The target was the DUF2188 domain-containing protein of Microlunatus soli.

Target sequence: MAGRKFHVTQAGQRWQIEVDGVMISEHDTQTGAVSLARQRAQAEVPSEVLVHGADGQIYDTASYSGDRFGHSHSQQPGPNEARRCQG

Starting antibody Fv (H: heavy, L: light, each numbered sequentially): VH: QVQLVQSGAEVKKPGASVKLSCKASGFDIRYEILSWVRQAPGQGLEWMGEIDAAYGKINYAQKFQGRVTITADTSTSTAYMELSSLRSEDTAVYYCARLVLVVDDDDDGRERGYIASWGQGTLVTVSS VL: DIQMTQSPSSLSASVGDKVTITCHASQGISGGLAWYQQKPGKAPKPLIYAANRLRSGVPSRFSGGGSGADYTLTISSLQPEDFATYYCQQGFNPPYTFGQGTKVEIK

Computed backbone of the complex, before any changes:
């Protein structure tokens, strides 16, 4: 079963966390949005946090499985991963 | 896109109970806070309680403590509110509502809650 | 619980008038305030959250302001479709209490 996807997106000067296309929270910083998204994702594995750039492209991801060393273990995204979108 | 679709109108006698439903369309309630708000005829809005489905945390307004039960079924994406020991004063339109949190670093990460979506309302009439 | 008091309870105004509604909280709420519009027979509609942030699709003639315990909703040029009852609600701490409402009637 596919894990829960937490999307961090920018809307104007603010950031939001979306799940299933619905905003669940709004933040004044990207860091704050990513932090809360990771906290929520770690509580409900399997899950992913997907960080979008201003152009809508996903450039960072983190995956949480909980299988290797418990629920807090995460798969770190590579640096500046916008290259996955060869589109 | 987000819709809260509530169950139909009810007519009840004093002393009965009513259980209202609120189905989320276009989203999963698991990470949502859903509130219940009522409005008696010609009156203002009255907050009854809420459920934070992610943590199973439920809060009730003191006025309704002991008579109201709020639940959620995440498998059907549906919230419920049951009000027991009905009186004529409980005649009202009952709304469910979806809360969105604002969590700002400038506010030390404190959570502020604001309603972003309202259901269409369910009229409950309690008459002798 | 935080008590919310709106002023006035009702008002009448002409199309084009500037209308101001106030909302007073029984304690400071640090901008944690929302405004809703409700027309007869309809569910409330969100207008403003976080004191001054306009919801998407809400006309720019609506604005919010204030700080601490005292907040305002302003309609800069009243339109016929703005006939409604307006409610404030604090979003600072549960229970998220409402003001008693302000009915705006168009002359």
């Amino acid at each position: 079963m596919a894990g829960r996807k937490f999307h961090v997106t920018q809307a104007g000067q603010r950031w939001q966390i979306e799940v299933d296309g619905v905003m669940i929270s709004e933040h004044d910083t990207q860091t704050g949005a990513v932090s809360l998204a990771r906290q929520r994702a770690q509580a409900e594995v399997p899950s992913e946090v997907l960080v979008h750039g201003a152009d809508g492209q996903i450039y960072d991801t983190a995956s949480y499985s909980g299988d290797r060393f418990g629920h807090s273990h995460s798969q770190q995204p590579g640096p500046n991963e916008a290259r996955r979108c060869q589109g | 896109q987000v819709q809260l679709v509530q169950s139909g109108a009810e007519v009840k006698k004093p002393g009965a109970s009513v259980k209202l439903s609120c189905k989320a369309s276009g989203f999963d309630i698991r990470y949502e806070i859903l509130s219940w708000v009522r409005q008696a005829p010609g009156q203002g809005l009255e907050w009854m309680g809420e459920i934070d489905a992610a943590y199973g945390k439920i809060n009730y307004a003191q006025k309704f403590q002991g008579r109201v039960t709020i639940t959620a079924d995440t498998s059907t994406s549906t919230a419920y509110m049951e009000l027991s020991s009905l009186r004529s004063e409980d005649t009202a339109v009952y709304y469910c509502a979806r809360l969105v949190l604002v969590v700002d670093d400038d506010d030390d990460g404190r959570e502020r809650g604001y309603i972003a979506s309202w259901g269409q309302g369910t009229l409950v009439t309690v008459s002798s | 619980d935080i008590q919310m008091t709106q002023s006035p309870s009702s008002l009448s105004a002409s199309v084009g008038d500037k209308v101001t509604i106030t909302c007073h909280a029984s304690q400071g709420i640090s901008g944690g305030l929302a405004w809703y519009q409700q027309k007869p027979g309809k569910a409330p509609k969100p207008l403003i959250y976080a004191a001054n942030r306009l919801r998407s699709g809400v006309p720019s003639r609506f604005s919010g302001g204030g700080s601490g315990a005292d907040y305002t909703l302003t309609i800069s040029s009243l339109q016929p479709e703005d006939f409604a009852t307006y409610y404030c609600q604090q979003g600072f701490n549960p229970p998220y209490t409402f003001g008693q409402g302000t009915k705006v009637e168009i002359k």

All structures and outcomes here were computed, and none was tested by experiment.

The first edit was H:D104S, in CDR-H3. The aspartate had formed a salt bridge with target R14 and a hydrogen bond to the backbone of target D28. The variant showed far poorer predicted binding than the parent, the best design so far. It could not be placed reliably on the target. Serine is short and uncharged, so losing the bridge probably removed an anchor of the loop.

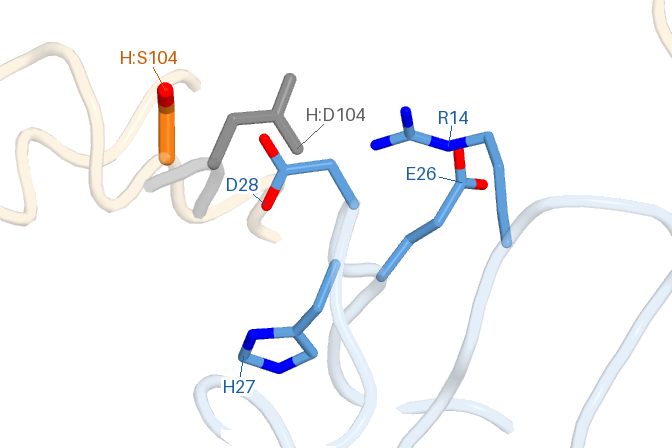
H:D104S laid onto the parent's pose near target R14, E26, H27 and D28, with the old side chain gray, the new orange and target residues blue. Dashes in these pictures mark polar contacts in a single prediction; the description keeps to bonds found in a majority of the models.

H:R30S replaced a CDR-H1 arginine that lay close to target R4. For this variant, predicted affinity improved, and it became the parent. The serine only grazed target E44, so the gain likely came from relieving repulsion between positive charges.

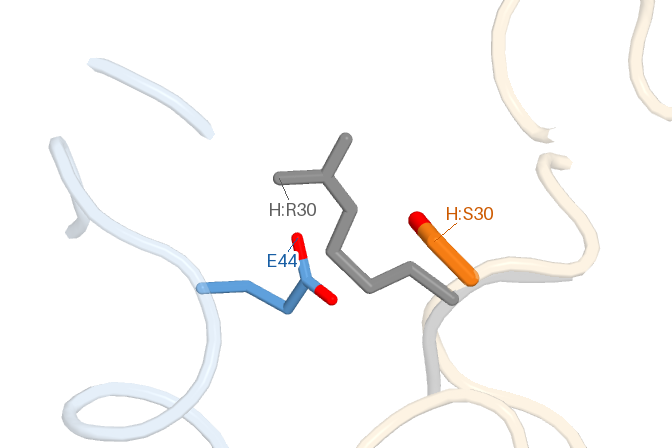
H:R30S near target E44, with the old binder laid onto the new pose.

L:R53K altered CDR-L2, where the arginine formed a salt bridge with target E26 and rested against target R14 despite their shared charge. The variant was predicted to bind far more loosely than the parent, and its position on the target became uncertain. Charge alone evidently did not suffice. Arginine's flat guanidinium group can stack on another arginine while pairing with a carboxylate, which lysine may have been unable to imitate.

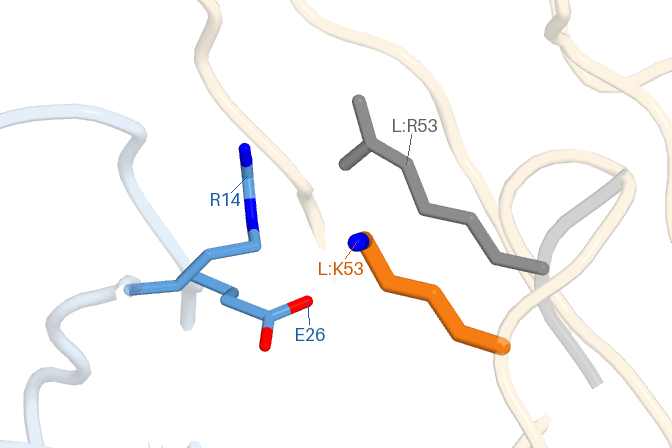
L:R53K near target R14 and E26.

H:E32H changed a CDR-H1 glutamate that had only brushed target V22 and I24. The predicted effect on binding was favorable, and the edit was carried forward. Histidine settled against both residues, probably suiting these hydrophobic side chains better than a carboxylate, which is costly to bury. The pose also shifted, bringing H:R98 against target V22 and H:V100 against target M23, while H:Y55 lost a hydrogen bond to target Q39.

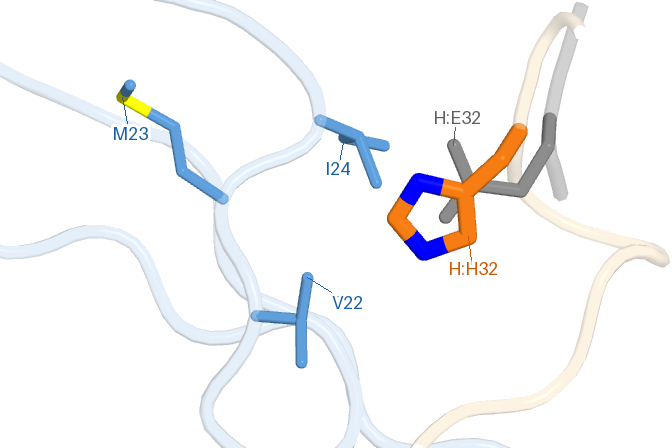
H:E32H near target V22, M23 and I24.

H:D105P came next, in CDR-H3. The aspartate had touched and hydrogen-bonded to target T29, while its backbone bonded to target D28. The edit made for a much worse binder in the prediction, with no dependable binding geometry. Proline lacks both a backbone NH and a polar side chain, so it could have broken these bonds as well as distorting the loop.

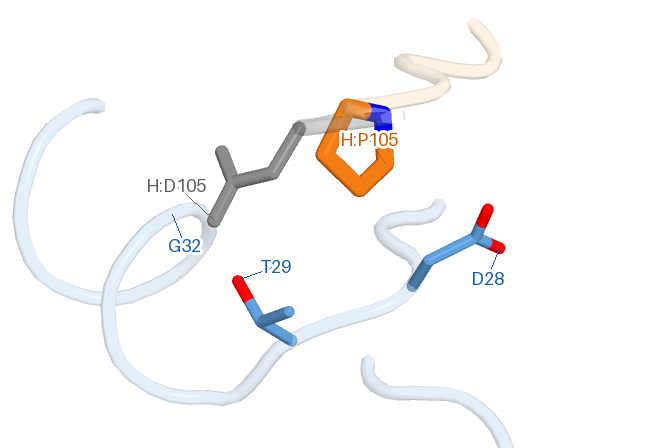
H:D105P near target D28, T29 and G32.

H:D104E lengthened the aspartate that paired with target R14 and bonded to the backbone of target D28. This yielded a looser predicted binder. The salt bridge survived, but that hydrogen bond did not. Nearby, H:L101 lost its backbone bond to target I24, and H:V103 traded a bond to target H27 for one to target D28. Taken with the serine variant, this suggested that the position needed both negative charge and aspartate's particular reach.

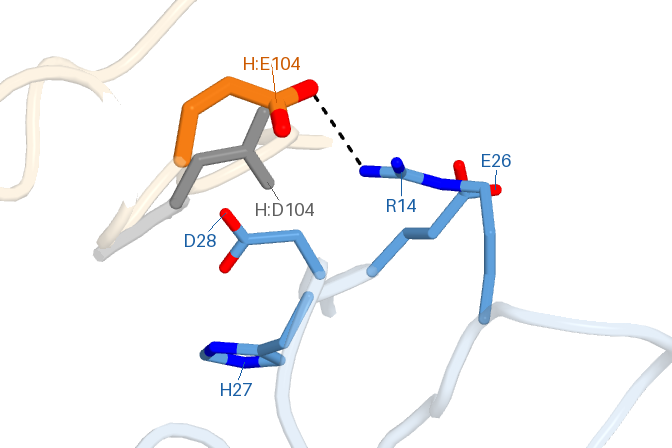
H:D104E near target R14, E26, H27 and D28.

H:D28Y replaced a CDR-H1 aspartate that, in the current parent, only skimmed target D20. The variant showed essentially unchanged predicted binding and was not kept. Tyrosine lay against target R4 and D20, but extra contact with these charged residues apparently brought no net benefit.

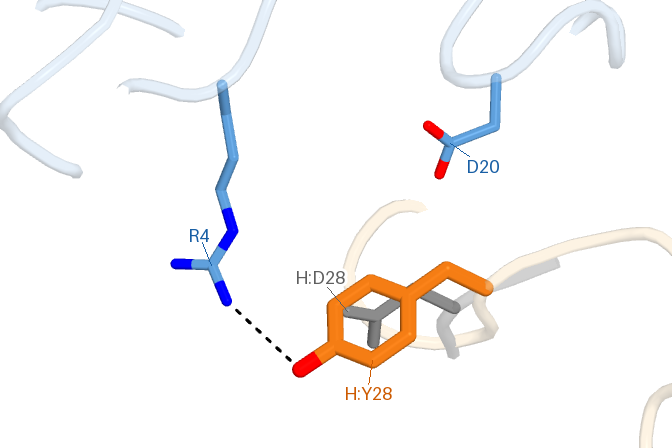
H:D28Y near target R4 and D20.

H:V103I enlarged a CDR-H3 valine that leaned on target H27 and used its backbone to bond to target E26 and H27. Predicted affinity held steady, so the parent stayed. Isoleucine preserved the packing and the bond to target E26, although the bond to target H27 and that between H:L101 and target I24 disappeared. Either β-branched side chain seemed acceptable beside this strand.

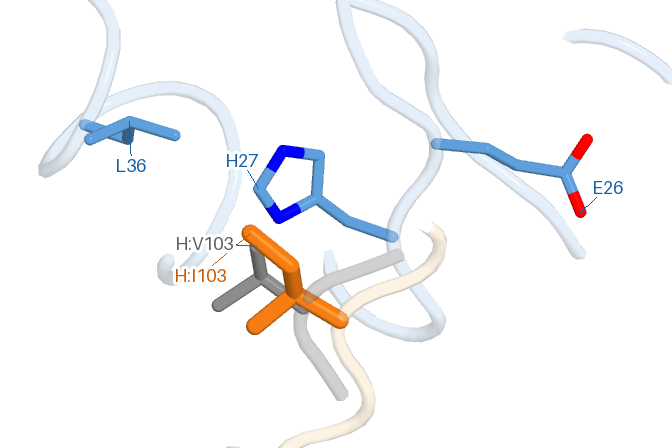
H:V103I near target E26, H27 and L36.

H:Y31P replaced a CDR-H1 tyrosine that hydrogen-bonded to target R4 and nestled among target R4, F6, V19 and E44. The variant was predicted to bind more tightly and became the parent. Proline touched the same residues and added a backbone hydrogen bond to target R40. H:S30 now bonded to target R4 and E44, and H:D28 came to rest against target R4. The compact, rigid ring probably let the whole loop seat more closely.

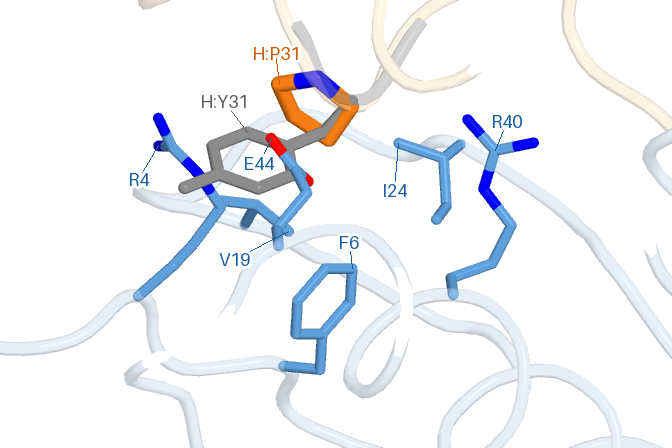
H:Y31P near target R4, F6, V19, I24, R40 and E44, with the old binder laid onto the new pose.

H:D106V removed a CDR-H3 negative charge near target D28, to which the residue's backbone was bonded. The predicted effect was neutral, and the edit was dropped. Valine kept the bond, while escaping the like charge brought no evident gain. The main chain appeared to do the work here.

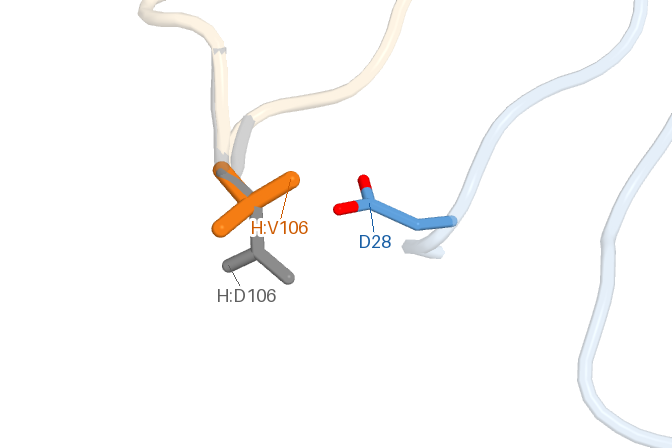
H:D106V near target D28.

H:F27L shrank a CDR-H1 phenylalanine that sat against target V22. The edit made for a binder of about the same predicted strength and was not retained. Leucine had no lasting contact with the target, and H:R98 also lost touch with target V22. These contacts were perhaps dispensable while H:H32 covered that valine.

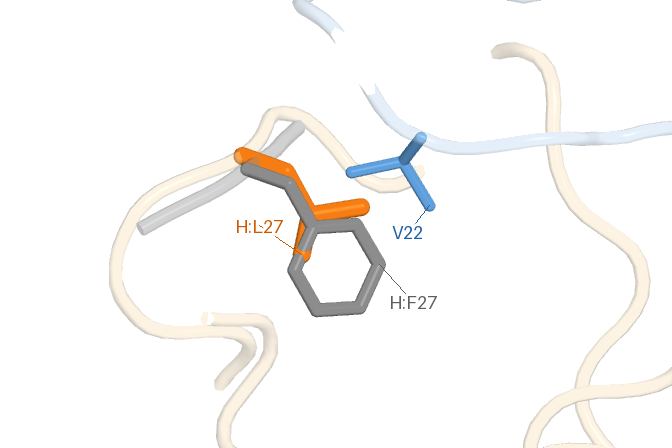
H:F27L near target V22.

H:Y55M altered CDR-H2, where tyrosine lay along helical target residues R40 and A43 and hydrogen-bonded to the backbone of target Q39. It yielded a binder predicted to be equivalent to the parent, which remained in place. Methionine reached all of these only lightly, suggesting that the tyrosine's grip on the helix contributed little.

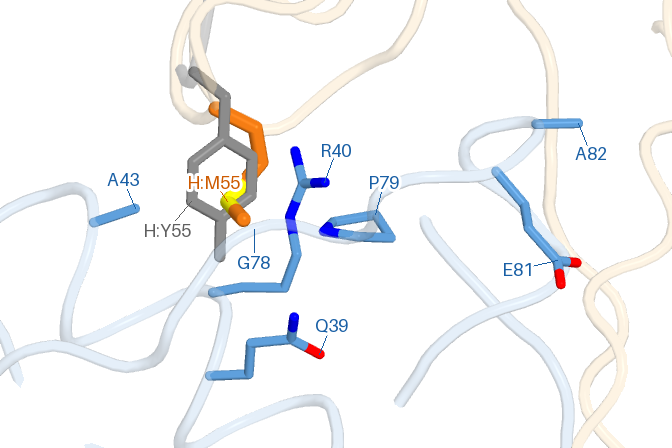
H:Y55M near target Q39, R40 and A43 and the segment around target P79.

L:Y49R replaced a framework tyrosine that touched and hydrogen-bonded to target E26. The variant showed unchanged predicted binding and was set aside. Arginine formed a salt bridge with that glutamate, which also gained contact with H:V102 and a hydrogen bond from H:Y114. With L:R53 already supplying a countercharge, another may have had little to add.

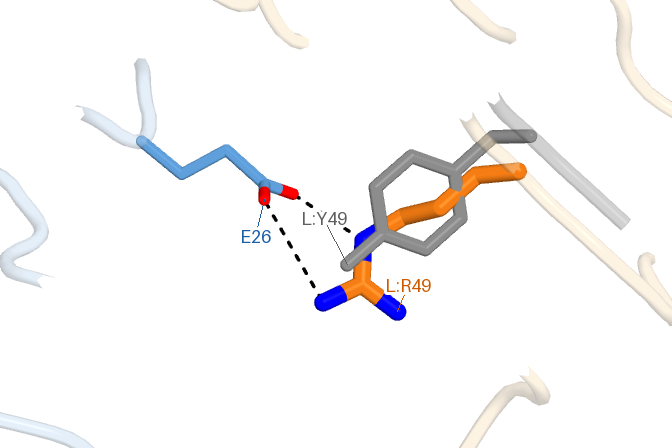
L:Y49R near target E26.

H:R110I changed a CDR-H3 arginine that had no persistent target contact. Predicted affinity stayed about level, and the parent was retained. Isoleucine likewise stayed clear of the target, as expected for a position outside the interface, and a new contact between H:V100 and target I24 made no apparent difference.

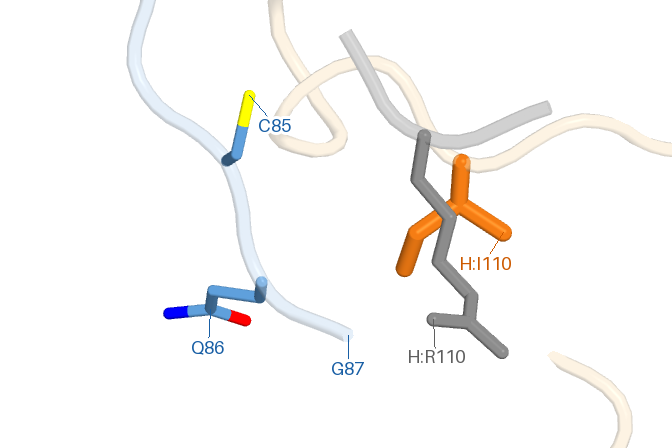
H:R110I with target C85, Q86 and G87.

H:R98Y, at the base of CDR-H3, replaced an arginine that touched target V22 and hydrogen-bonded to the backbone of target M23. The variant was predicted to be indistinguishable from the parent and was not adopted. Tyrosine kept the packing but lost the bond, while H:L101 gained contact with target S25. The bond was presumably minor or offset by that contact.

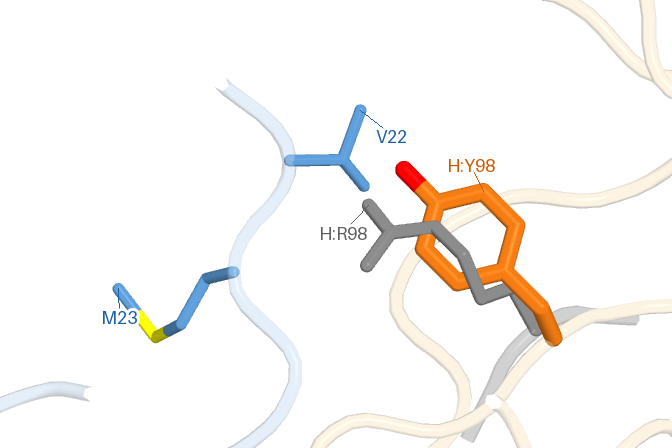
H:R98Y near target V22 and M23.

H:L101F enlarged a CDR-H3 leucine whose main chain paired with that of target I24 and E26. The predicted effect on binding was detrimental, so the leucine stayed. The backbone bonds persisted, but H:V100 lost contact with target S25, and H:P31 with target R4. The bulkier ring may have nudged both loops out of place, although the contacts did not show how.

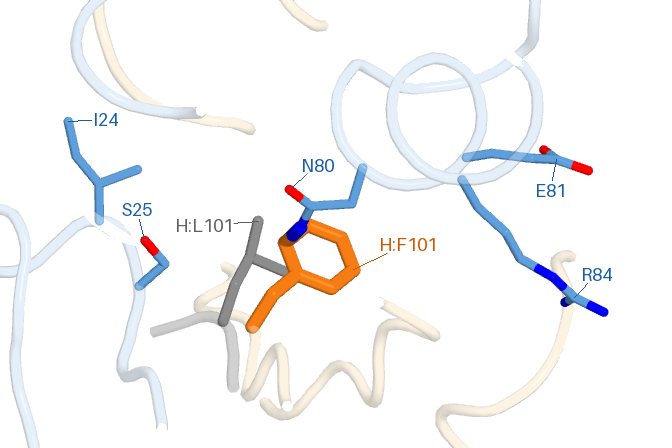
H:L101F with target I24, S25, N80, E81 and R84.

The best design overall combined H:R30S, H:Y31P and H:E32H, all in CDR-H1. It was predicted to bind far better than the starting antibody, with a confidently modelled interface.

Final sequence: VH: QVQLVQSGAEVKKPGASVKLSCKASGFDISPHILSWVRQAPGQGLEWMGEIDAAYGKINYAQKFQGRVTITADTSTSTAYMELSSLRSEDTAVYYCARLVLVVDDDDDGRERGYIASWGQGTLVTVSS VL: DIQMTQSPSSLSASVGDKVTITCHASQGISGGLAWYQQKPGKAPKPLIYAANRLRSGVPSRFSGGGSGADYTLTISSLQPEDFATYYCQQGFNPPYTFGQGTKVEIK

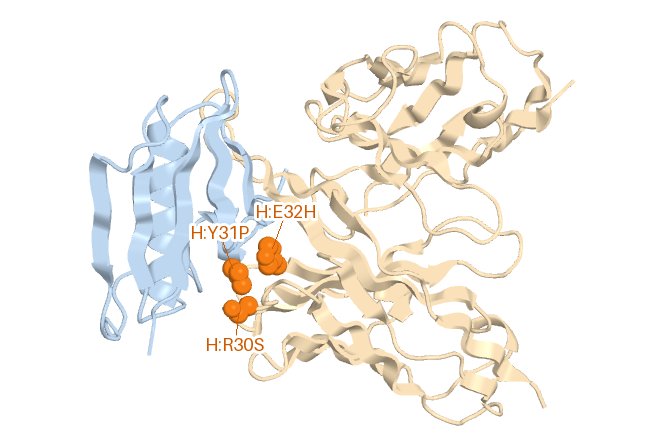
The whole final complex, with the target pale blue, the binder pale orange and the side chains that differ from the start as orange spheres.

The predictions favored a binder that ran CDR-H3 along the target's strand and loop from I24 to T29, held by backbone hydrogen bonds from H:L101 and H:V103 and by polar contacts just beyond them. They favored aspartate at H:104 to meet target R14, aspartate over proline at H:105 beside target D28 and T29, and arginine at L:53 to pair with target E26. Even the charge-preserving replacements at H:104 and L:53 were predicted to weaken binding, as was an aromatic ring at H:101.

In CDR-H1, the predictions favored a small polar residue at H:30 between target R4 and E44, a compact proline at H:31 against target F6 and V19, and histidine at H:32 over target V22 and I24. They argued against a positive charge at H:30 and an acid at H:32. The edits tried at H:27, H:28, H:55, H:98, H:103, H:106, H:110 and L:49 were tolerated individually, but offered no predicted gain.